# Designing a minibinder for a transhydrogenase alpha subunit-like protein

How can a helical protein grip a surface that is partly oily and partly polar? The site on our target, an NAD/NADP transhydrogenase alpha subunit-like protein from Azospirillum, presents nonpolar side chains on strands, bordered by loops bearing hydroxyls and charges. A binder must cover the former without stranding the latter. All structures and effects on binding here are computational judgments, not measurements.

Target sequence: MKTFILSDDAMGRPSAVLPAPTTTFTIVLSPGQAKMAPVPTGARVVLFSASAPFWARIGETAAVPTADVLDGNGPEANPVARALEGASLIGLAAASACAVSLSFYR

Starting binder, 73 residues: HSRQEQIEEAFEKFEEQMTSDSENFVDILRHFIKESEEDGKDEALRRIKEAKKFYGGDTEEETDQLIRDIENV

Co-folded model of the target and the binder:
């Protein structure tokens, strides 16, 4: 069983509404392009939103898979939220033109 | 010059040597340099070295010079 990490309200209870992010970056990808985004100082969580499907890896380069990836290091398709665990970079790739919005939380 | 100004001057010299093919890499490093006033020199160096691992090739010499220049600040 896994638990989700939630933001807390003023009384330390989980909230259904996330606060505004500390920092937002946008990465624009051309078809088949890969880029990386920096992780801002102190960020612990990233939320993703995008105009098209994309692939991501925290702390590593990403690529659009063209074959099976079974080594345990495959990129994630369309992740929603991830802990950053000290990573300085996020790898992104998309098969089609895609604008990826990254929202960071401390 | 302040420490931050010296770091930013080193980055400007690095930036002048880069082509448009390296635009994403340069933007990433610019962000790390901007944050170095808050983070300190050592953390900025750690992040630059981390990014270098993924953007090797033609920019490696220029990136190594940037690292040395910041180490000397």
């Amino acid at each position: 069983m896994k638990t989700f990490i939630l933001s807390d309200d003023a009384m330390g209870r989980p909230s259904a509404v996330l606060p505004a992010p500390t920092t937002t970056f946008t990465i624009v990808l051309s078809p088949g392009q890969a880029k990386m985004a920096p992780v801002p100082t102190g960020a612990r969580v990233v939320l993703f939103s995008a105009s098209a499907p994309f692939w991501a890896r925290i702390g590593e380069t990403a690529a659009v898979p063209t074959a099976d990836v079974l080594d345990g290091n495959g990129p994630e398709a369309n992740p929603v939220a991830r802990a950053l665990e000290g990573a300085s970079l996020i790898g992104l790739a998309a098969a089609s033109a895609c604008a990826v919005s990254l929202s960071f939380y401390r | 010059h302040s420490r931050q100004e010296q770091i930013e001057e080193a980055f400007e010299k690095f930036e002048e040597q880069m082509t448009s093919d390296s635009e994403n890499f340069v933007d990433i490093l610019r962000h790390f340099i901007k944050e170095s006033e808050e983070d300190g020199k050592d953390e900025a160096l750690r992040r630059i070295k981390e990014a270098k691992k993924f953007y090797g090739g033609d920019t490696e010499e220029e990136t190594d010079q940037l690292i040395r220049d910041i180490e000397n600040v």

The binder meets the target through helices 2 and 3. Every mutation is in the binder, and each step starts from the best design so far.

## Step 1: E35V/E50R

The sequence containing E35V/E50R is predicted to bind much more loosely. Binder E35 lies against target P40 and hydrogen-bonds to the backbone and side chain of target T41; valine only grazes T41. At position 50, arginine trades a hydrogen bond with target S88 for one with the target G59 backbone, plus a salt bridge to target E60. These new bonds apparently cannot cover the losses.

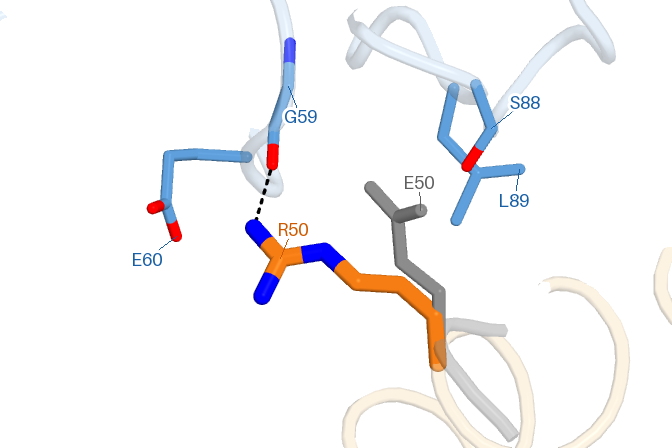
E50R near target G59, E60, S88 and L89, with the old side chain gray, the new one orange and target residues blue. Here and below, any dashes link polar atoms that lie close in one sampled model; only those that persist from model to model count as bonds in the text.

## Step 2: N24K/I28M

This variant's predicted affinity is far lower. On helix 2, N24 touches target K35 and hydrogen-bonds to the target M36 backbone, while I28 covers target M36, P38 and L89. Lysine might be repelled by K35, but the variant cannot be placed reliably, so its contacts offer no explanation.

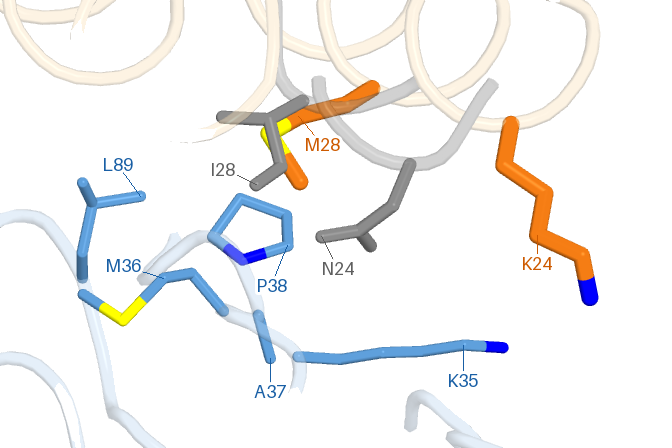
N24K/I28M near target K35, M36, P38 and L89.

## Step 3: E35L

With E35L, computed binding deteriorates sharply. Leucine only brushes target P40 and T41, and its side chain cannot hydrogen-bond. This loop seems to need a polar partner.

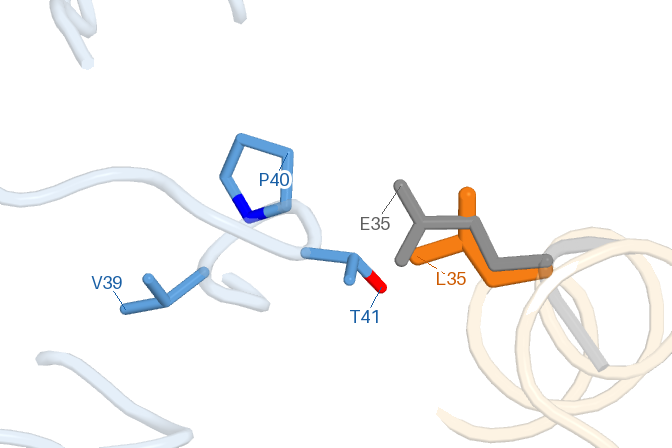
E35L beside target V39, P40 and T41.

## Step 4: E35V

Relative to the best design so far, E35V is expected to bind worse. The hydrogen bonds to target T41 vanish again. The loss is milder than in step 1, suggesting that E50R added a cost there.

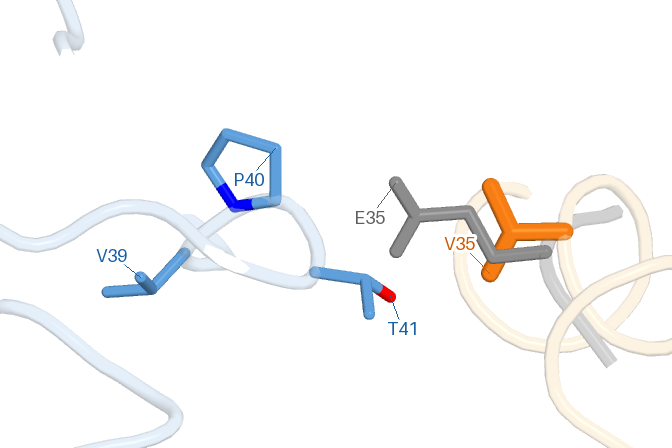
E35V beside target V39, P40 and T41.

## Step 5: E35L/F54L

For predicted binding, E35L/F54L is detrimental. L35 again forfeits the bonds to target T41. On helix 3, leucine keeps F54's contacts with target M36, E60 and L89 but misses T61. The contacts do not explain why the pair fares less badly than E35L alone.

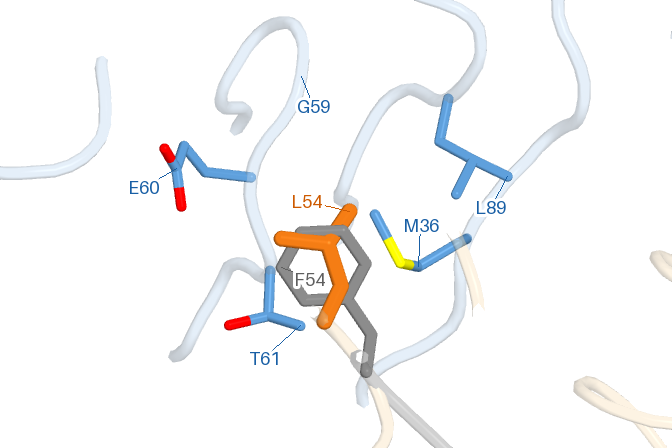
F54L near target M36, E60, T61 and L89.

## Step 6: H31Y

The sequence containing H31Y is modelled as binding more tightly, and we carry it forward. On helix 2, histidine touches target F25 and P38; tyrosine also reaches P40. Aromatic faces stack well against proline rings, which plausibly outweighs losing the hydrogen bond from binder R46 to target S88.

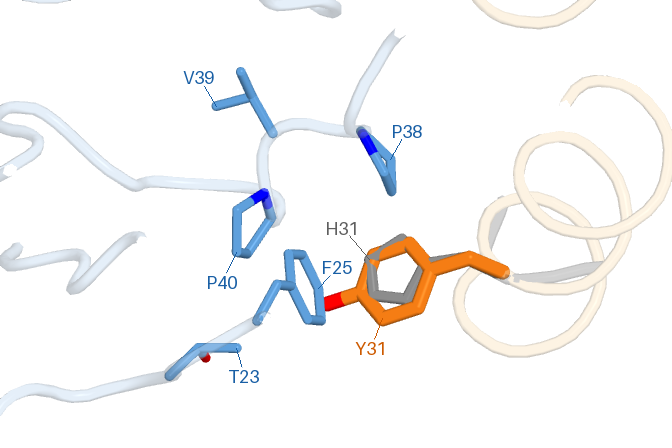
H31Y near target F25, P38 and P40.

## Step 7: I28V/D39S

Computed affinity is higher with I28V/D39S, and both mutations stay. Valine retains target M36 and P38 but releases L89, while serine gives up aspartate's hydrogen bond to target T41. Elsewhere, binder F25 gains target M36 and binder F32 gains target S88, although binder F54 loses contacts. The smaller side chains may let helix 2 settle better, but we cannot credit either separately.

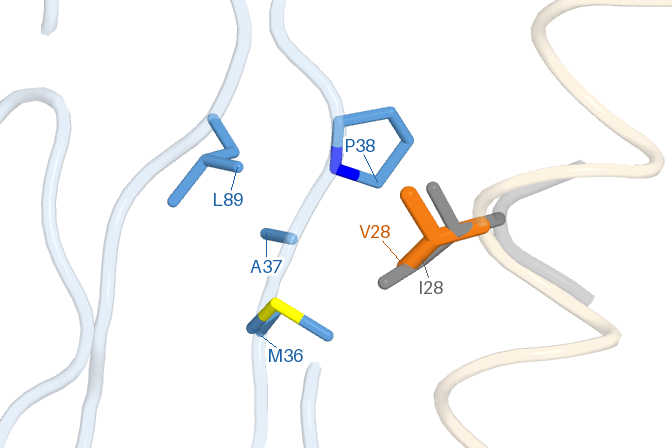
I28V near target M36, P38 and L89.

## Step 8: Y31L/A51F

Predicted binding falls steeply with Y31L/A51F. L31 keeps only target F25, losing both prolines. On helix 3, phenylalanine reaches target M36, P38 and L89, where alanine only grazed L89. The binder shifts, however, and its F25 and V28 leave target M36, so the new ring may act as a wedge.

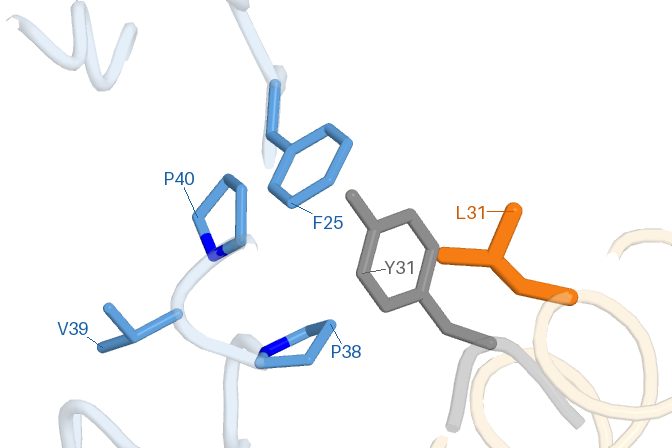
Y31L near target F25, P38 and P40.

## Step 9: F32L/Y55G

Against the best design so far, F32L/Y55G is expected to bind worse. Binder F32 rests on target P38 and S88, and binder Y55 on target M36. Their replacements scarcely reach P38 and M36, so lost nonpolar coverage is the likely cause.

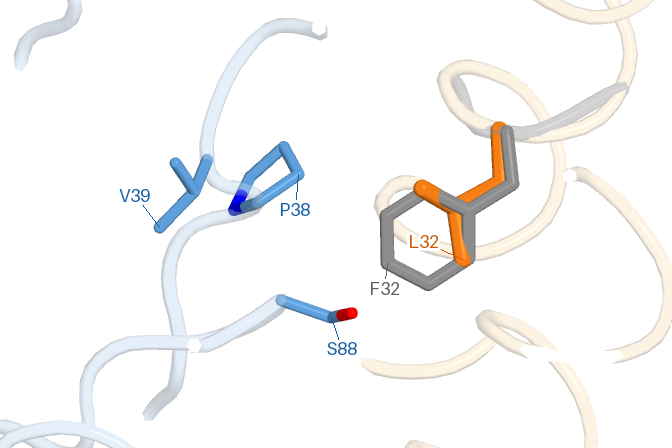
F32L near target P38, V39 and S88.

## Step 10: E35V

On the current background, E35V is again predicted to be detrimental. Valine cannot replace glutamate's hydrogen bonds to target T41, and the improvements elsewhere do not seem to make them dispensable.

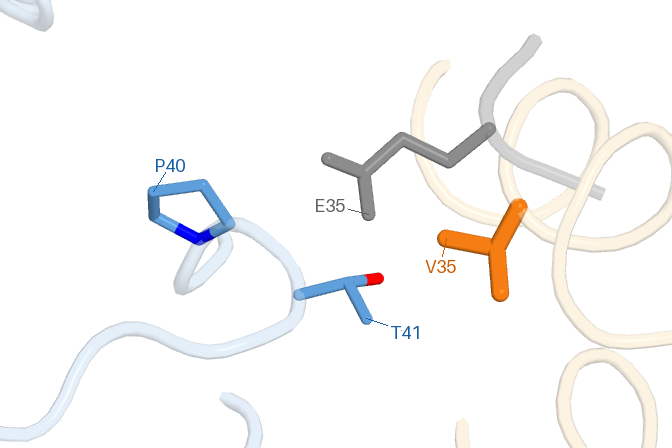
E35V beside target P40 and T41.

## Step 11: E16A

The sequence containing E16A is predicted to bind about as tightly, and is not kept. Position 16 lies on helix 1, where neither side chain makes lasting contact with the target.

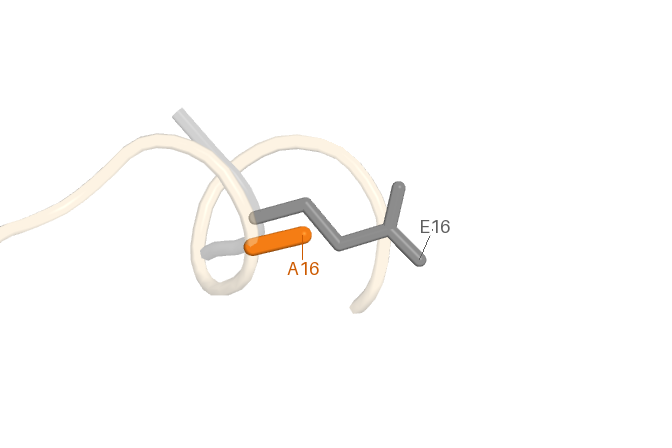
E16A, with no target residue close enough to draw.

## Step 12: E35D

Modelled affinity is about the same with E35D, so we retain glutamate. The shorter aspartate loses contact with target P40 but preserves the hydrogen bonds to T41, and binder E38 gains a salt bridge with target R106. Compare valine and leucine: the carboxylate appears to matter more than chain length.

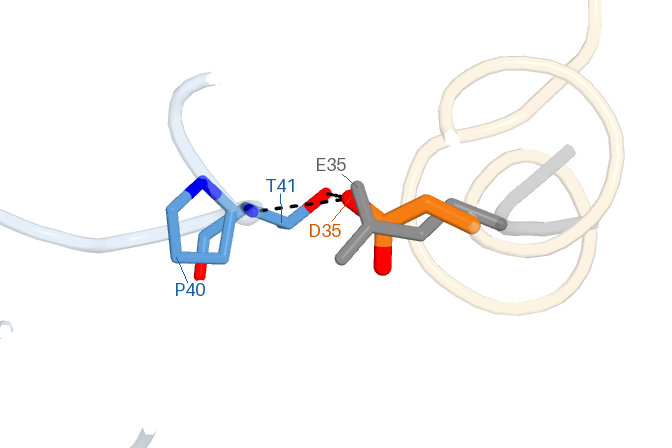
E35D beside target P40 and T41.

## Step 13: F25W/F32A

Computed binding deteriorates greatly with F25W/F32A. Tryptophan at binder position 25 still touches target M36, but A32 loses target P38 and S88, and binder V28 also leaves P38. The missing ring is the likelier culprit, though the mutations are not separated.

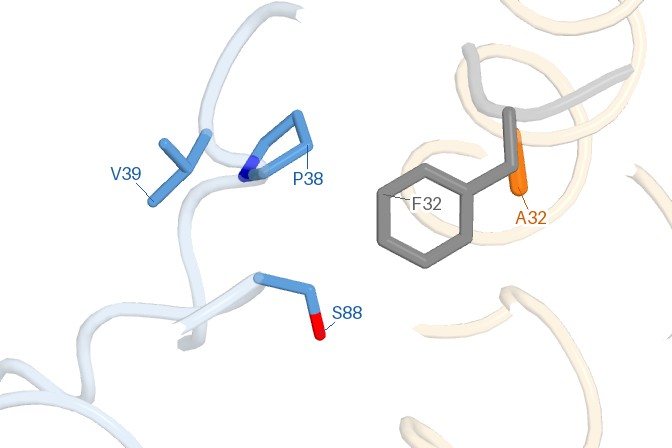
F32A near target P38, V39 and S88.

## Step 14: E50Q/A51Y

Relative to the best design so far, E50Q/A51Y is expected to bind far worse. Glutamine still hydrogen-bonds to target S88, but no longer to its backbone. Y51 reaches target M36 and L89, while binder F25 and V28 lose M36. This echoes step 8 and hints that a ring at position 51 crowds its neighbours.

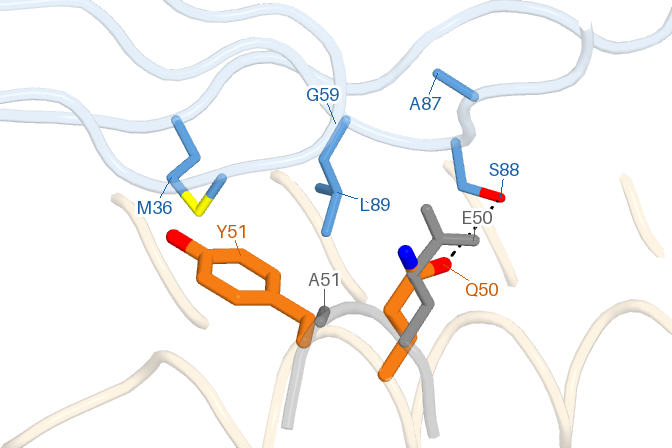
E50Q/A51Y near target M36, G59, S88 and L89.

## Step 15: E35D/Y55F

For predicted binding, E35D/Y55F is beneficial, and we keep both. D35 holds target T41, binder E38 pairs with target R106, and binder F32 gains target L89. F55 covers target M36 as tyrosine did, without a hydroxyl that may be costly to bury. Since E35D alone was neutral, Y55F probably contributes, by itself or in combination.

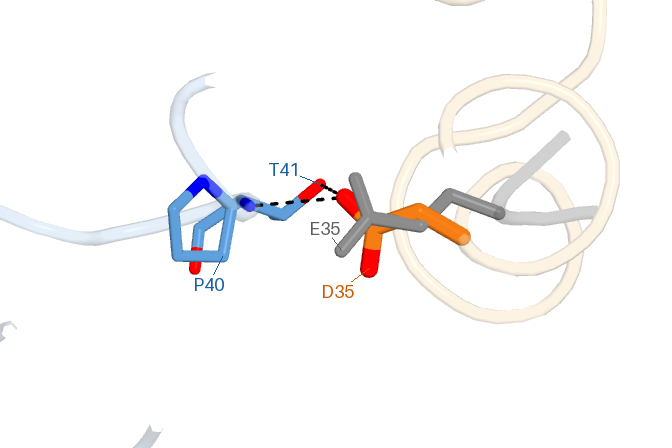
E35D beside target P40 and T41.

## Step 16: E38D/F55M

The sequence containing E38D/F55M is predicted to bind much more loosely. At position 38 on helix 2, aspartate seems too short, losing target T41 and the salt bridge to R106. Flexible M55 only skims target M36. Either loss could matter.

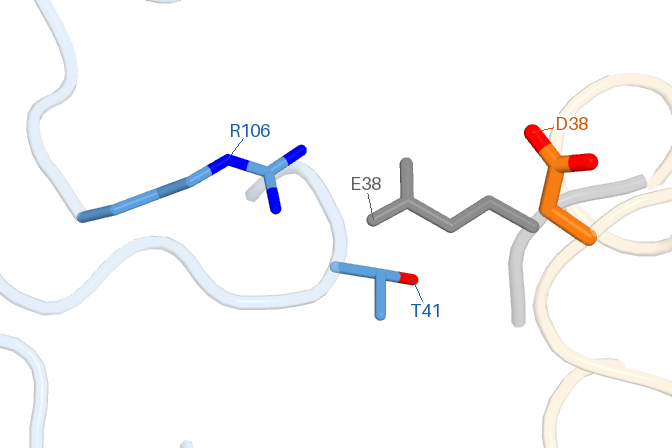
E38D near target T41 and R106.

## Step 17: D35E/F54V

Computed affinity is about the same with D35E/F54V, which is not adopted. E35 keeps the bonds to target T41 and regains P40, while binder E38 loses its salt bridge. V54 retains target M36, E60 and L89, missing only T61. Neither that bridge nor a ring at position 54 looks indispensable.

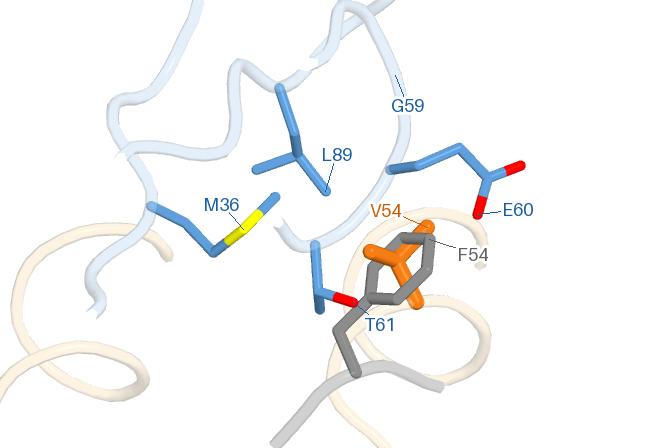
F54V near target M36, E60, T61 and L89.

## Step 18: S39N/F55D

Predicted binding weakens with S39N/F55D. Asparagine touches target T41 as serine did, but binder D35 loses its hydrogen bond to that residue's backbone. D55 abandons target M36, as we might expect of a charge facing a nonpolar side chain.

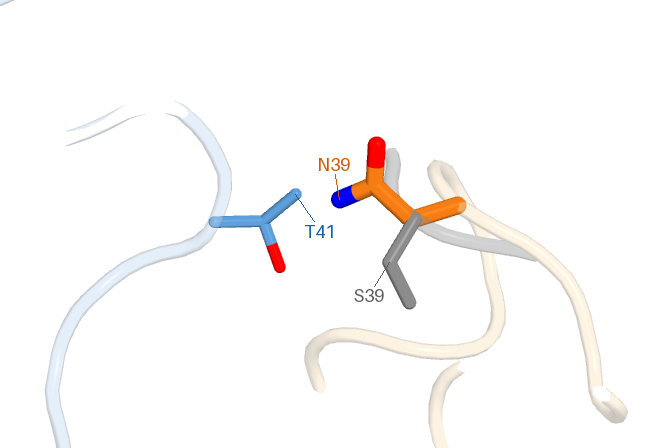
S39N beside target T41.

## Step 19: F32W/E38S

Against the best design so far, F32W/E38S is expected to bind far worse. Tryptophan keeps phenylalanine's contacts with target P38, S88 and L89. S38 reaches neither target T41 nor R106, and binder D35 and S39 loosen their hold on T41. The short serine, the bulkier ring or both could be responsible.

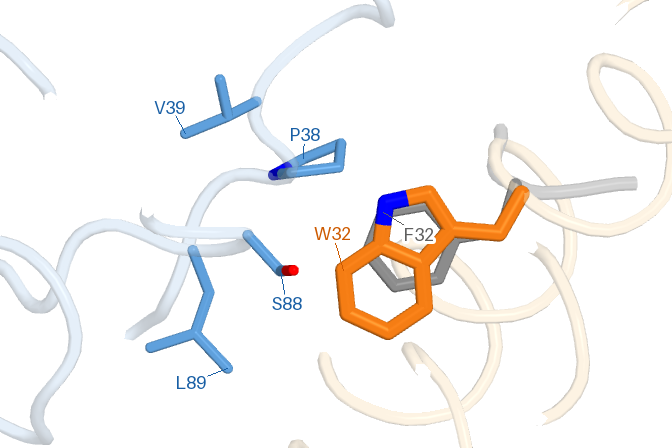
F32W near target P38, S88 and L89.

## The final design

The best design overall comes from step 15 and carries I28V/H31Y/E35D/D39S/Y55F. Its interface is modelled with confidence, and it is predicted to bind far better than the start.

Final sequence: HSRQEQIEEAFEKFEEQMTSDSENFVDVLRYFIKDSEESGKDEALRRIKEAKKFFGGDTEEETDQLIRDIENV

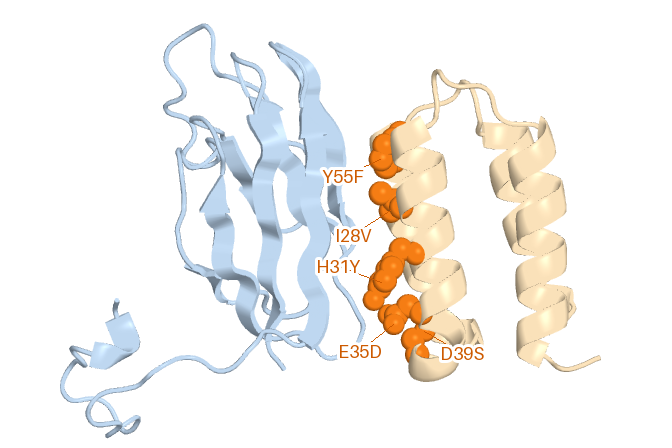
The final complex, with the target pale blue, the binder pale orange and side chains that differ from the start as orange spheres.

## What this target wants from a binder

The predictions favor nonpolar cover for the strands and hydrogen-bonding partners for the loops. The clearest single-mutation evidence supports tyrosine at binder position 31, over target F25, P38 and P40, and a carboxylate at position 35, facing target T41. Aspartate or glutamate serves there; avoid valine and leucine.

Other preferences rest on paired mutations and are less certain. They favor binder F32 against target P38 and L89, F55 against target M36, and compact V28 and S39. Binder position 54 accepts phenylalanine or, apparently, valine. Binder N24, E38 and E50 are best retained, with N24 bonding to the target M36 backbone and E38 long enough to reach target R106.

Avoid large rings at binder position 51, shrinking the side chains at 32 or 38, and replacing the ring at 55 with a small, flexible or charged residue. Added contacts seem to help only when the rest of the interface stays seated.